Q: The target is the bacterial ferric uptake regulation protein: MTLSNLKNQYNDYIKLNGLKSSKRRDLIFENIVKKIGHFTTDDIYSDLLKTDPVIGIATVYRTIRLLVDSGILVEHTFGEKRGFFEINNQQAPEHGHLICLKCGHITEFYSKTIEKNVKFMQKQHNYKINSYKFEIFGICPKCQKSEK

The starting antibody Fv, numbered sequentially along each chain, is: VH: EVQLQESGPSLVKPSQTLSLTCSVTGDSVTNNIWSWIRKFPGNKLEYMGYIIDDGPPVYHPSLKSRISITRDTSKNQYYLQLNSVTTEDTATYYCARQPLDYWGQGTSVTVSS VL: DIVLTQSPATLSVTPGDSVSLSCRASQSISNNLHWYQQKSHESPRLLIKYTDILESGIPSRFSGSGSGTDFTLSINSVETEDFGMYFCQQSSFFPTTFGGGTKLEIK

Modelled complex:
């Protein structure tokens, strides 16, 4: 997914839903598309405070929600911890997440076996599949050492 | 300019429901993110949860089974309900606006027979 | 949950002294660490947000620094109005958590 494609998707969603243009929303979007990996609302808000000290945290929350609804962002709820986001990169292989229930550490992984099962479900149920989520919850090696 | 004020009972019996009101002036409860925090004896602070716009409220996992945060836009108020209280819920309760820049004065609640 | 450990628990100083209060997180919280002052019978007052951003209306003698797991609140030339409790708070991981506090008291 290129930056140009993300901008087009963003602008198309704004038009489709009859939303007015917003300079603040656009600045938040520009900040978000520069992120690599997982981030929280607070990560975005703290970055924006450096250049716009009067920005409201609720505006950042609303923009992130809009980007999730548009498919630009993927929201993850890892265990009881919520509000983790990443850019939906359609060019990268779908990946799973291993989530530590103790410390919240996230390990990304890729599985050919899961991809085969997804393709089987597409054939068996005649679905055009756009995406999937696969999350595994457990205790990471570091936290296992602390459990003694 | 923004002001928050807690109100409600100062004494609640065990197993009853604690109900608190936060009255907001200088801002709308339909804007921003509105929170409840409590401080236990011994100065331990606990974030209880929040409500934003038209989204679902978000609660501390340890309270999820017995907490409710709601709002009334016509009164510009938001509310805390905590069910099945015990003496361990004795605390000073604060309402606050995110990013926790405005707090109410706090209301002391004792749970006792 | 993220544990925030504040030290020292109590700090006794004379007005005019410069002091540093420590907050250490059990894991990295990036720069998402905030500082509050609470005086007796008052609500907490936000001093510093996101490690080093001074809240509007807070005197410039307050400053913050740190990153990752180790954070410091500094007060240059403590004034009599500065005595009270100081709390740190992290916002990287829900539920947001607070430190146990440092009491700044007159010597």
């Amino acid at each position: 997914m290129t930056l140009s494609n993300l901008k087009n998707q963003y602008n198309d969603y704004i038009k489709l839903n009859g939303l007015k243009s917003s300079k603040r929303r656009d600045l938040i979007f520009e900040n978000i598309v520069k992120k690599i990996g997982h981030f929280t609302t607070d990560d975005i808000y703290s970055d924006l405070l450096k250049t716009d000290p009067v920005i409201g945290i609720a505006t950042v929350y609303r923009t992130i929600r809009l980007l999730v609804d548009s498919g630009i962002l993927v929201e993850h709820t890892f265990g009881e911890k919520r509000g983790f986001f990443e850019i939906n990169n359609q060019q990268a292989p779908e990946h799973g997440h291993l989530i530590c229930l103790k410390c919240g550490h996230i390990t990304e992984f890729y599985s050919k076996t899961i991809e085969k099962n997804v393709k089987f479900m597409q054939k068996q149920h005649n679905y055009k599949i756009n995406s999937y989520k696969f999350e595994i919850f457990g205790i990471c090696p570091k936290c296992q050492k602390s459990e003694k | 300019e923004v002001q928050l004020q807690e109100s409600g009972p100062s004494l609640v019996k065990p197993s009853q429901t604690l109900s608190l009101t936060c009255s907001v002036t200088g801002d709308s409860v339909t804007n921003n993110i509105w929170s409840w925090i409590r401080k236990f004896p011994g100065n331990k602070l606990e974030y209880m949860g929040y409500i934003i716009d038209d989204g679902p409220p978000v609660y501390h996992p340890s309270l999820k089974s017995r907490i409710s945060i709601t709002r009334d836009t016509s009164k510009n108020q938001y509310y805390l309900q905590l069910n099945s209280v015990t003496t361990e819920d004795t605390a000073t309760y604060y309402c606050a606006r995110q990013p926790l820049d405005y707090w109410g004065q706090g209301t002391s609640v004792t749970v006792s027979s | 949950d993220i544990v925030l450990t504040q030290s020292p628990a109590t700090l006794s100083v004379t007005p005019g002294d410069s002091v540093s209060l420590s907050c250490r997180a059990s894991q990295s919280i990036s720069n998402n660490l905030h500082w509050y002052q609470q005086k007796s019978h008052e609500s907490p007052r936000l001093l510093i947000k996101y490690t080093d951003i001074l809240e509007s209306g807070i005197p410039s003698r307050f400053s913050g620094s740190g990153s990752g797991t180790d954070f410091t609140l500094s007060i240059n030339s403590v004034e009599t109005e500065d005595f009270g409790m100081y709390f740190c708070q992290q916002s990287s991981f829900f539920p947001t958590t607070f430190g146990g506090g440092t009491k700044l008291e007159i010597k």

A: Every structure and binding outcome here is a computational prediction rather than a measurement.

Q: The first step pairs heavy-chain N32D with light-chain N32H, both in CDR1. Would the binder hold the target more firmly?

A: The starting design has no reliable pose, so neither asparagine has known partners. The predicted hold is less firm. Adding an acid and an imidazole leaves the pose unresolved, and the start remains the incumbent.

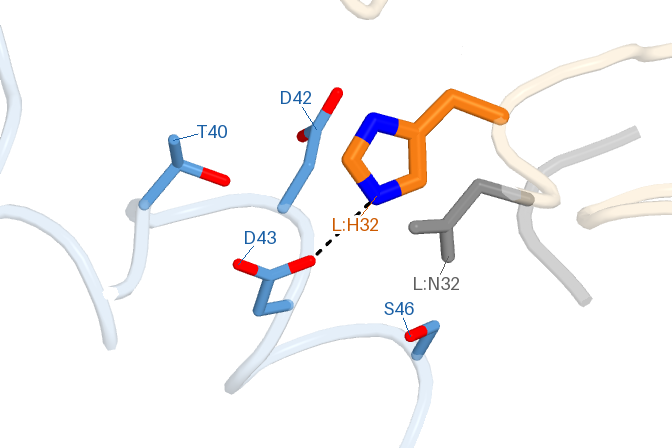
Light-chain N32H near target Thr40, Asp42, Asp43 and Ser46, with the old side chain gray, the new one orange and target residues blue. The close-ups each come from a single predicted structure, whose polar contacts are dashed; the text goes by what most predictions agree on, which may be fewer bonds.

Q: Are heavy-chain D53F and light-chain Y50S, in the CDR2 loops, tolerated without loss of affinity?

A: Neither original residue has dependable contacts. Predicted affinity is lost. One loop trades charge for a ring and the other loses a ring, but without a trustworthy pose the cause is unclear.

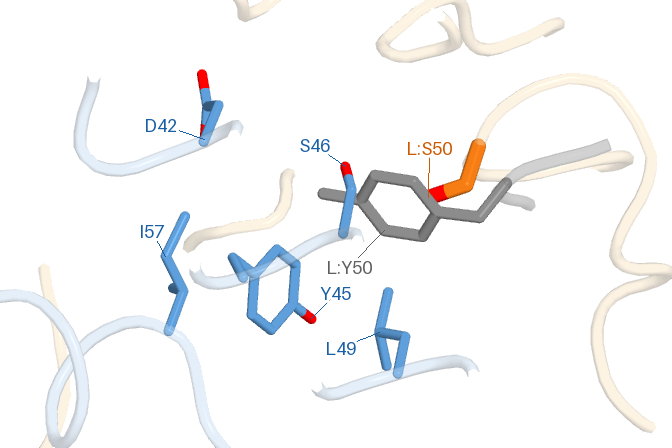
Light-chain Y50S near target Asp42, Tyr45, Ser46, Leu49 and Ile57.

Q: How does the variant with light-chain S30G in CDR1 and S91G in CDR3 compare?

A: Both serines lack established partners. It is predicted to bind more weakly than the incumbent, with placement still uncertain. Glycine may loosen the loops.

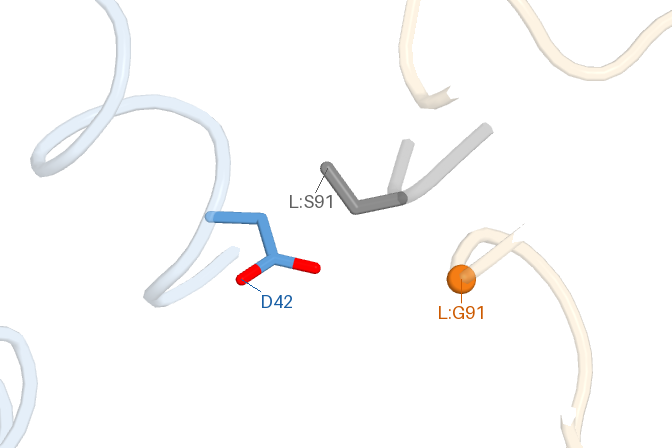
Light-chain S91G near target Asp42.

Q: In which direction do heavy-chain I52F in CDR2 and light-chain K49L in the framework push binding?

A: What Ile52 and Lys49 touch is unknown at this point. Predicted binding goes down. The added hydrophobic surface finds no definite site.

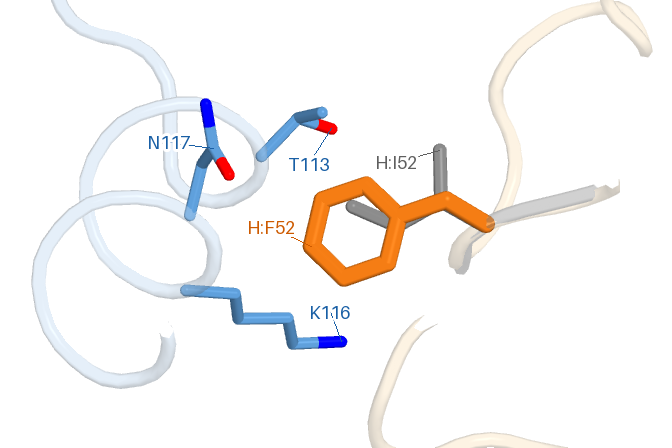
Heavy-chain I52F near target Thr113, Lys116 and Asn117, with the old binder laid onto the new pose.

Q: How does affinity change with heavy-chain I33S and light-chain N32R, both in CDR1?

A: Neither starting side chain can be placed against the target. Predicted affinity falls. Both positions become more polar, but no credible contacts emerge to explain the result.

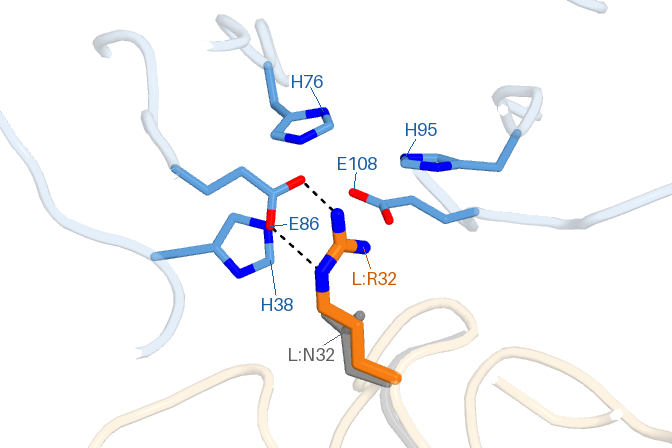
Light-chain N32R near target His38, His76, Glu86, His95 and Glu108, with the old binder laid onto the new pose.

Q: Would light-chain N32I with S91G give a firmer hold?

A: Again, the old residues have no assignable contacts. The modelled hold is less firm. Both substitutions remove hydrogen-bonding groups, though the unsettled pose cannot show whether that matters.

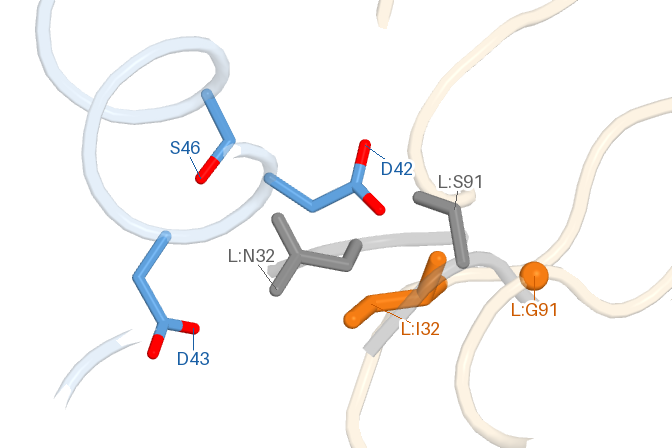
Light-chain N32I and S91G near target Asp42, Asp43 and Ser46.

Q: Are light-chain N32K and Y50V tolerated?

A: The partners of Asn32 and Tyr50 remain undefined. Predicted affinity is lost, and the pose stays doubtful. Histidine, arginine, isoleucine and lysine have now each fared worse at light-chain position 32, always alongside another substitution.

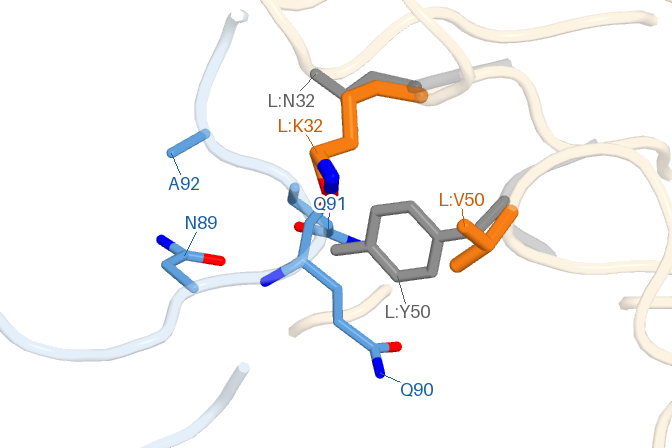
Light-chain Y50V and N32K near target Asn89, Gln90, Gln91 and Ala92, with the old binder laid onto the new pose.

Q: How does the variant with heavy-chain N31E and light-chain I29V, both in CDR1, compare?

A: Neither old residue has a known partner. It is predicted to bind more tightly and becomes the incumbent. A credible pose appears, with heavy-chain Glu31 grazing target Arg62 and light-chain Val29 making no consistent contact. An acid near arginine could help orient the binder, but the contact is slight, and valine may contribute by reshaping its loop.

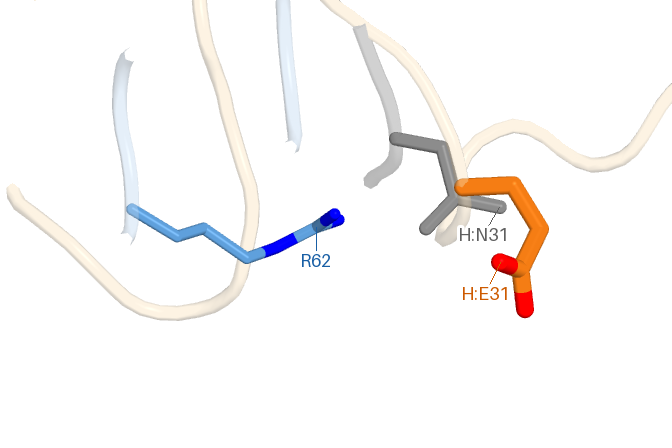
Heavy-chain N31E near target Arg62.

Q: In which direction do heavy-chain I33Y and light-chain S30G push binding?

A: Heavy-chain Ile33 rests against target Ala58, while light-chain Ser30 brushes target Asp43. Predicted binding goes sharply down, and the pose becomes unreliable. Tyrosine may be too bulky beside Ala58, although the glycine could also be responsible.

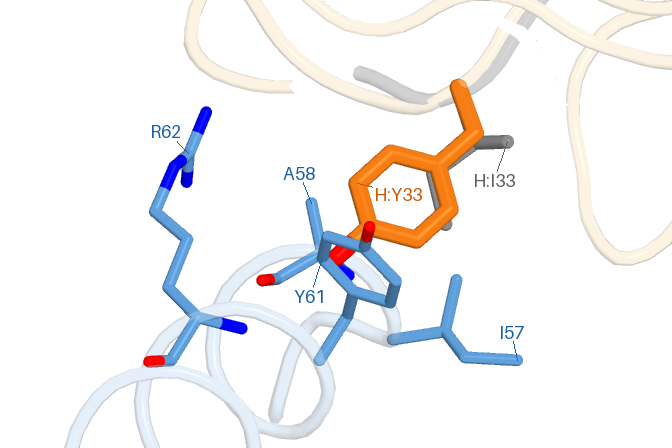
Heavy-chain I33Y near target Ile57, Ala58, Tyr61 and Arg62, with the variant laid onto the earlier design's pose.

Q: How does affinity change with heavy-chain N32S in CDR1 and Y50L in CDR2?

A: Asn32 lightly touches target Ala58, and Tyr50 skims target Tyr61. Predicted affinity falls steeply, and no dependable pose survives. Such faint contacts hardly explain so large a drop; these residues may also support the loops' shape.

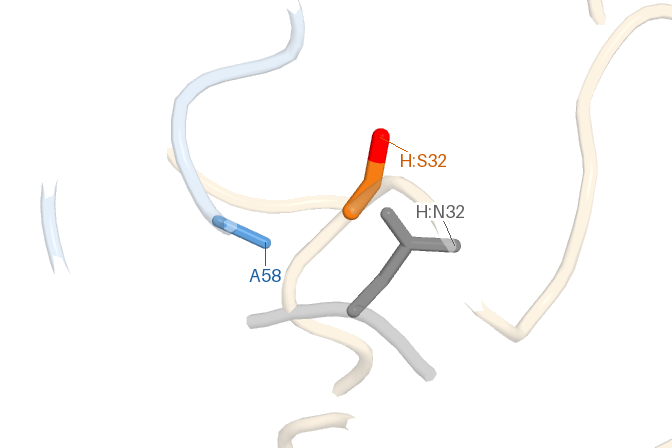
Heavy-chain N32S near target Ala58.

Q: Would heavy-chain Q98M and light-chain F94W, both in CDR3, give a firmer hold?

A: Heavy-chain Gln98 just reaches target Ile57, and light-chain Phe94 grazes target Lys81. The predicted hold is firmer, so both substitutions join the incumbent.

Met98 nestles against target Ile57 and Tyr61, while Trp94 only brushes target Lys81 and Arg82. Heavy-chain Ile33 and Tyr50 now also press on Tyr61, though heavy-chain Pro99 loses its packing with target Tyr45. Flexible, nonpolar methionine plausibly suits this hydrophobic patch better than an amide, but its effect cannot be separated from the tryptophan's.

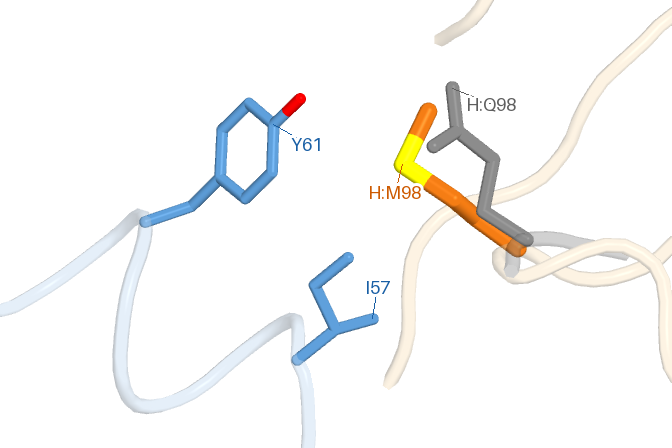
Heavy-chain Q98M near target Ile57 and Tyr61.

Q: Are heavy-chain I52V and light-chain Y50H tolerated?

A: Heavy-chain Ile52 sits against target Ala58 and Tyr61. Light-chain Tyr50 hydrogen-bonds to target Asp42 and lies against it, Tyr45, Ser46 and Leu49. Much predicted affinity is lost, along with any clear pose. Both replacements are smaller and may leave gaps at two well-packed sites.

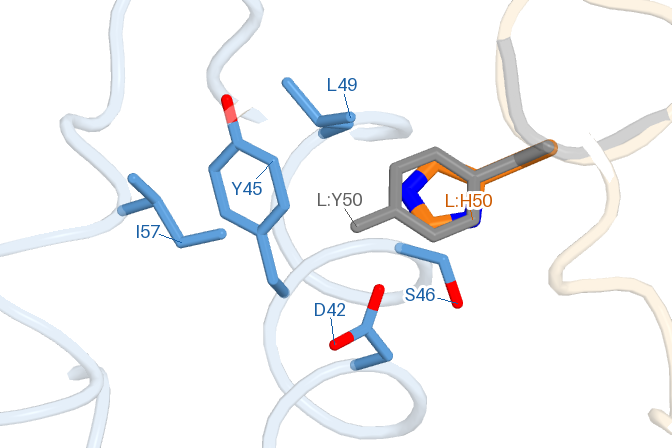
Light-chain Y50H near target Asp42, Tyr45, Ser46, Leu49 and Ile57, with the variant laid onto the earlier design's pose.

Q: How does the variant with light-chain Y50F and S91G compare?

A: Tyr50 has the contacts just described, and Ser91 also hydrogen-bonds to target Asp42. It is predicted to bind far more weakly, with no settled pose. Phenylalanine keeps the ring, but the pair removes two hydroxyls, suggesting that Asp42 needs hydrogen-bond donors. Which loss matters more is unresolved.

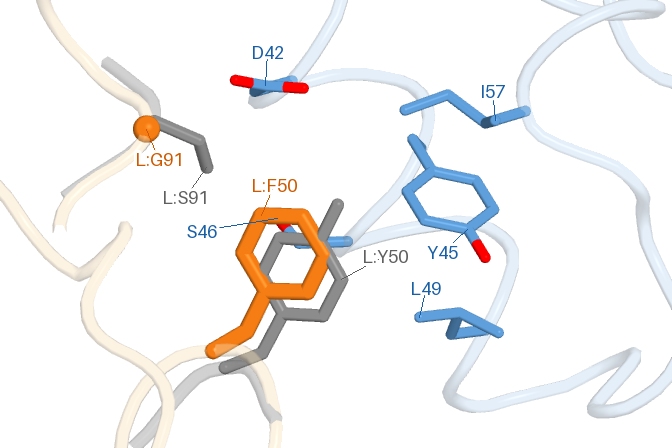
Light-chain Y50F and S91G near target Asp42, Tyr45, Ser46, Leu49 and Ile57.

Q: In which direction do heavy-chain G55W in CDR2 and light-chain N31S in CDR1 push binding?

A: Heavy-chain Gly55 makes no regular contact, and light-chain Asn31 skims target Ser46. Predicted binding goes sharply up, and both substitutions are kept.

Trp55 lies against target Tyr61, Arg62 and Arg65, while Ser31 has no lasting contact. Heavy-chain Asp53 stops packing against Arg62, although the two share a salt bridge in this design. A broad indole suits aromatic and arginine neighbors, making tryptophan the likelier contributor, though it is never tested alone.

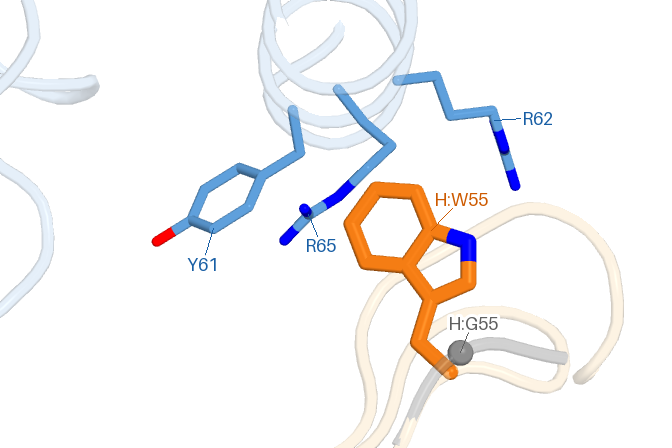
Heavy-chain G55W near target Tyr61, Arg62 and Arg65.

Q: Which design is best overall?

A: This last incumbent, with heavy-chain N31E, G55W and Q98M and light-chain I29V, N31S and F94W. Its interface is modelled with confidence, and it is predicted to bind far better than the start: VH: EVQLQESGPSLVKPSQTLSLTCSVTGDSVTENIWSWIRKFPGNKLEYMGYIIDDWPPVYHPSLKSRISITRDTSKNQYYLQLNSVTTEDTATYYCARMPLDYWGQGTSVTVSS VL: DIVLTQSPATLSVTPGDSVSLSCRASQSVSSNLHWYQQKSHESPRLLIKYTDILESGIPSRFSGSGSGTDFTLSINSVETEDFGMYFCQQSSFWPTTFGGGTKLEIK

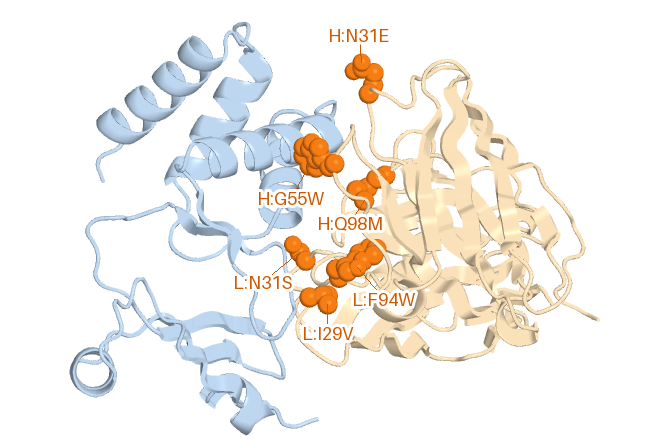
The final complex, with the target pale blue, the binder pale orange and side chains that differ from the start as orange spheres.

Q: What does this target want from a binder?

A: The predictions favor nonpolar and aromatic cover for the target helix bearing Ile57, Ala58 and Tyr61, supplied by heavy-chain Ile33, Tyr50, Ile52, Met98 and Pro99. Heavy-chain Trp55 extends that cover to target Arg62 and Arg65. Arg62 also takes a salt bridge from heavy-chain Asp53 and hydrogen bonds from the backbone of heavy-chain Thr30 and Glu31.

At target Asp42, they favor hydroxyl donors, light-chain Tyr50 and Ser91, with the tyrosine ring lying along the same helix. Light-chain Lys49 and Ile53 pack against target Leu49. Light-chain Phe93 meets target Lys81 and Phe84, and light-chain Gln27 meets target Lys102 and Cys103.

They disfavor stripping those hydroxyls, shrinking light-chain Tyr50, or replacing heavy-chain Ile33, Tyr50 or Ile52. Because every substitution comes paired with another, each of these warnings about a single position is an inference.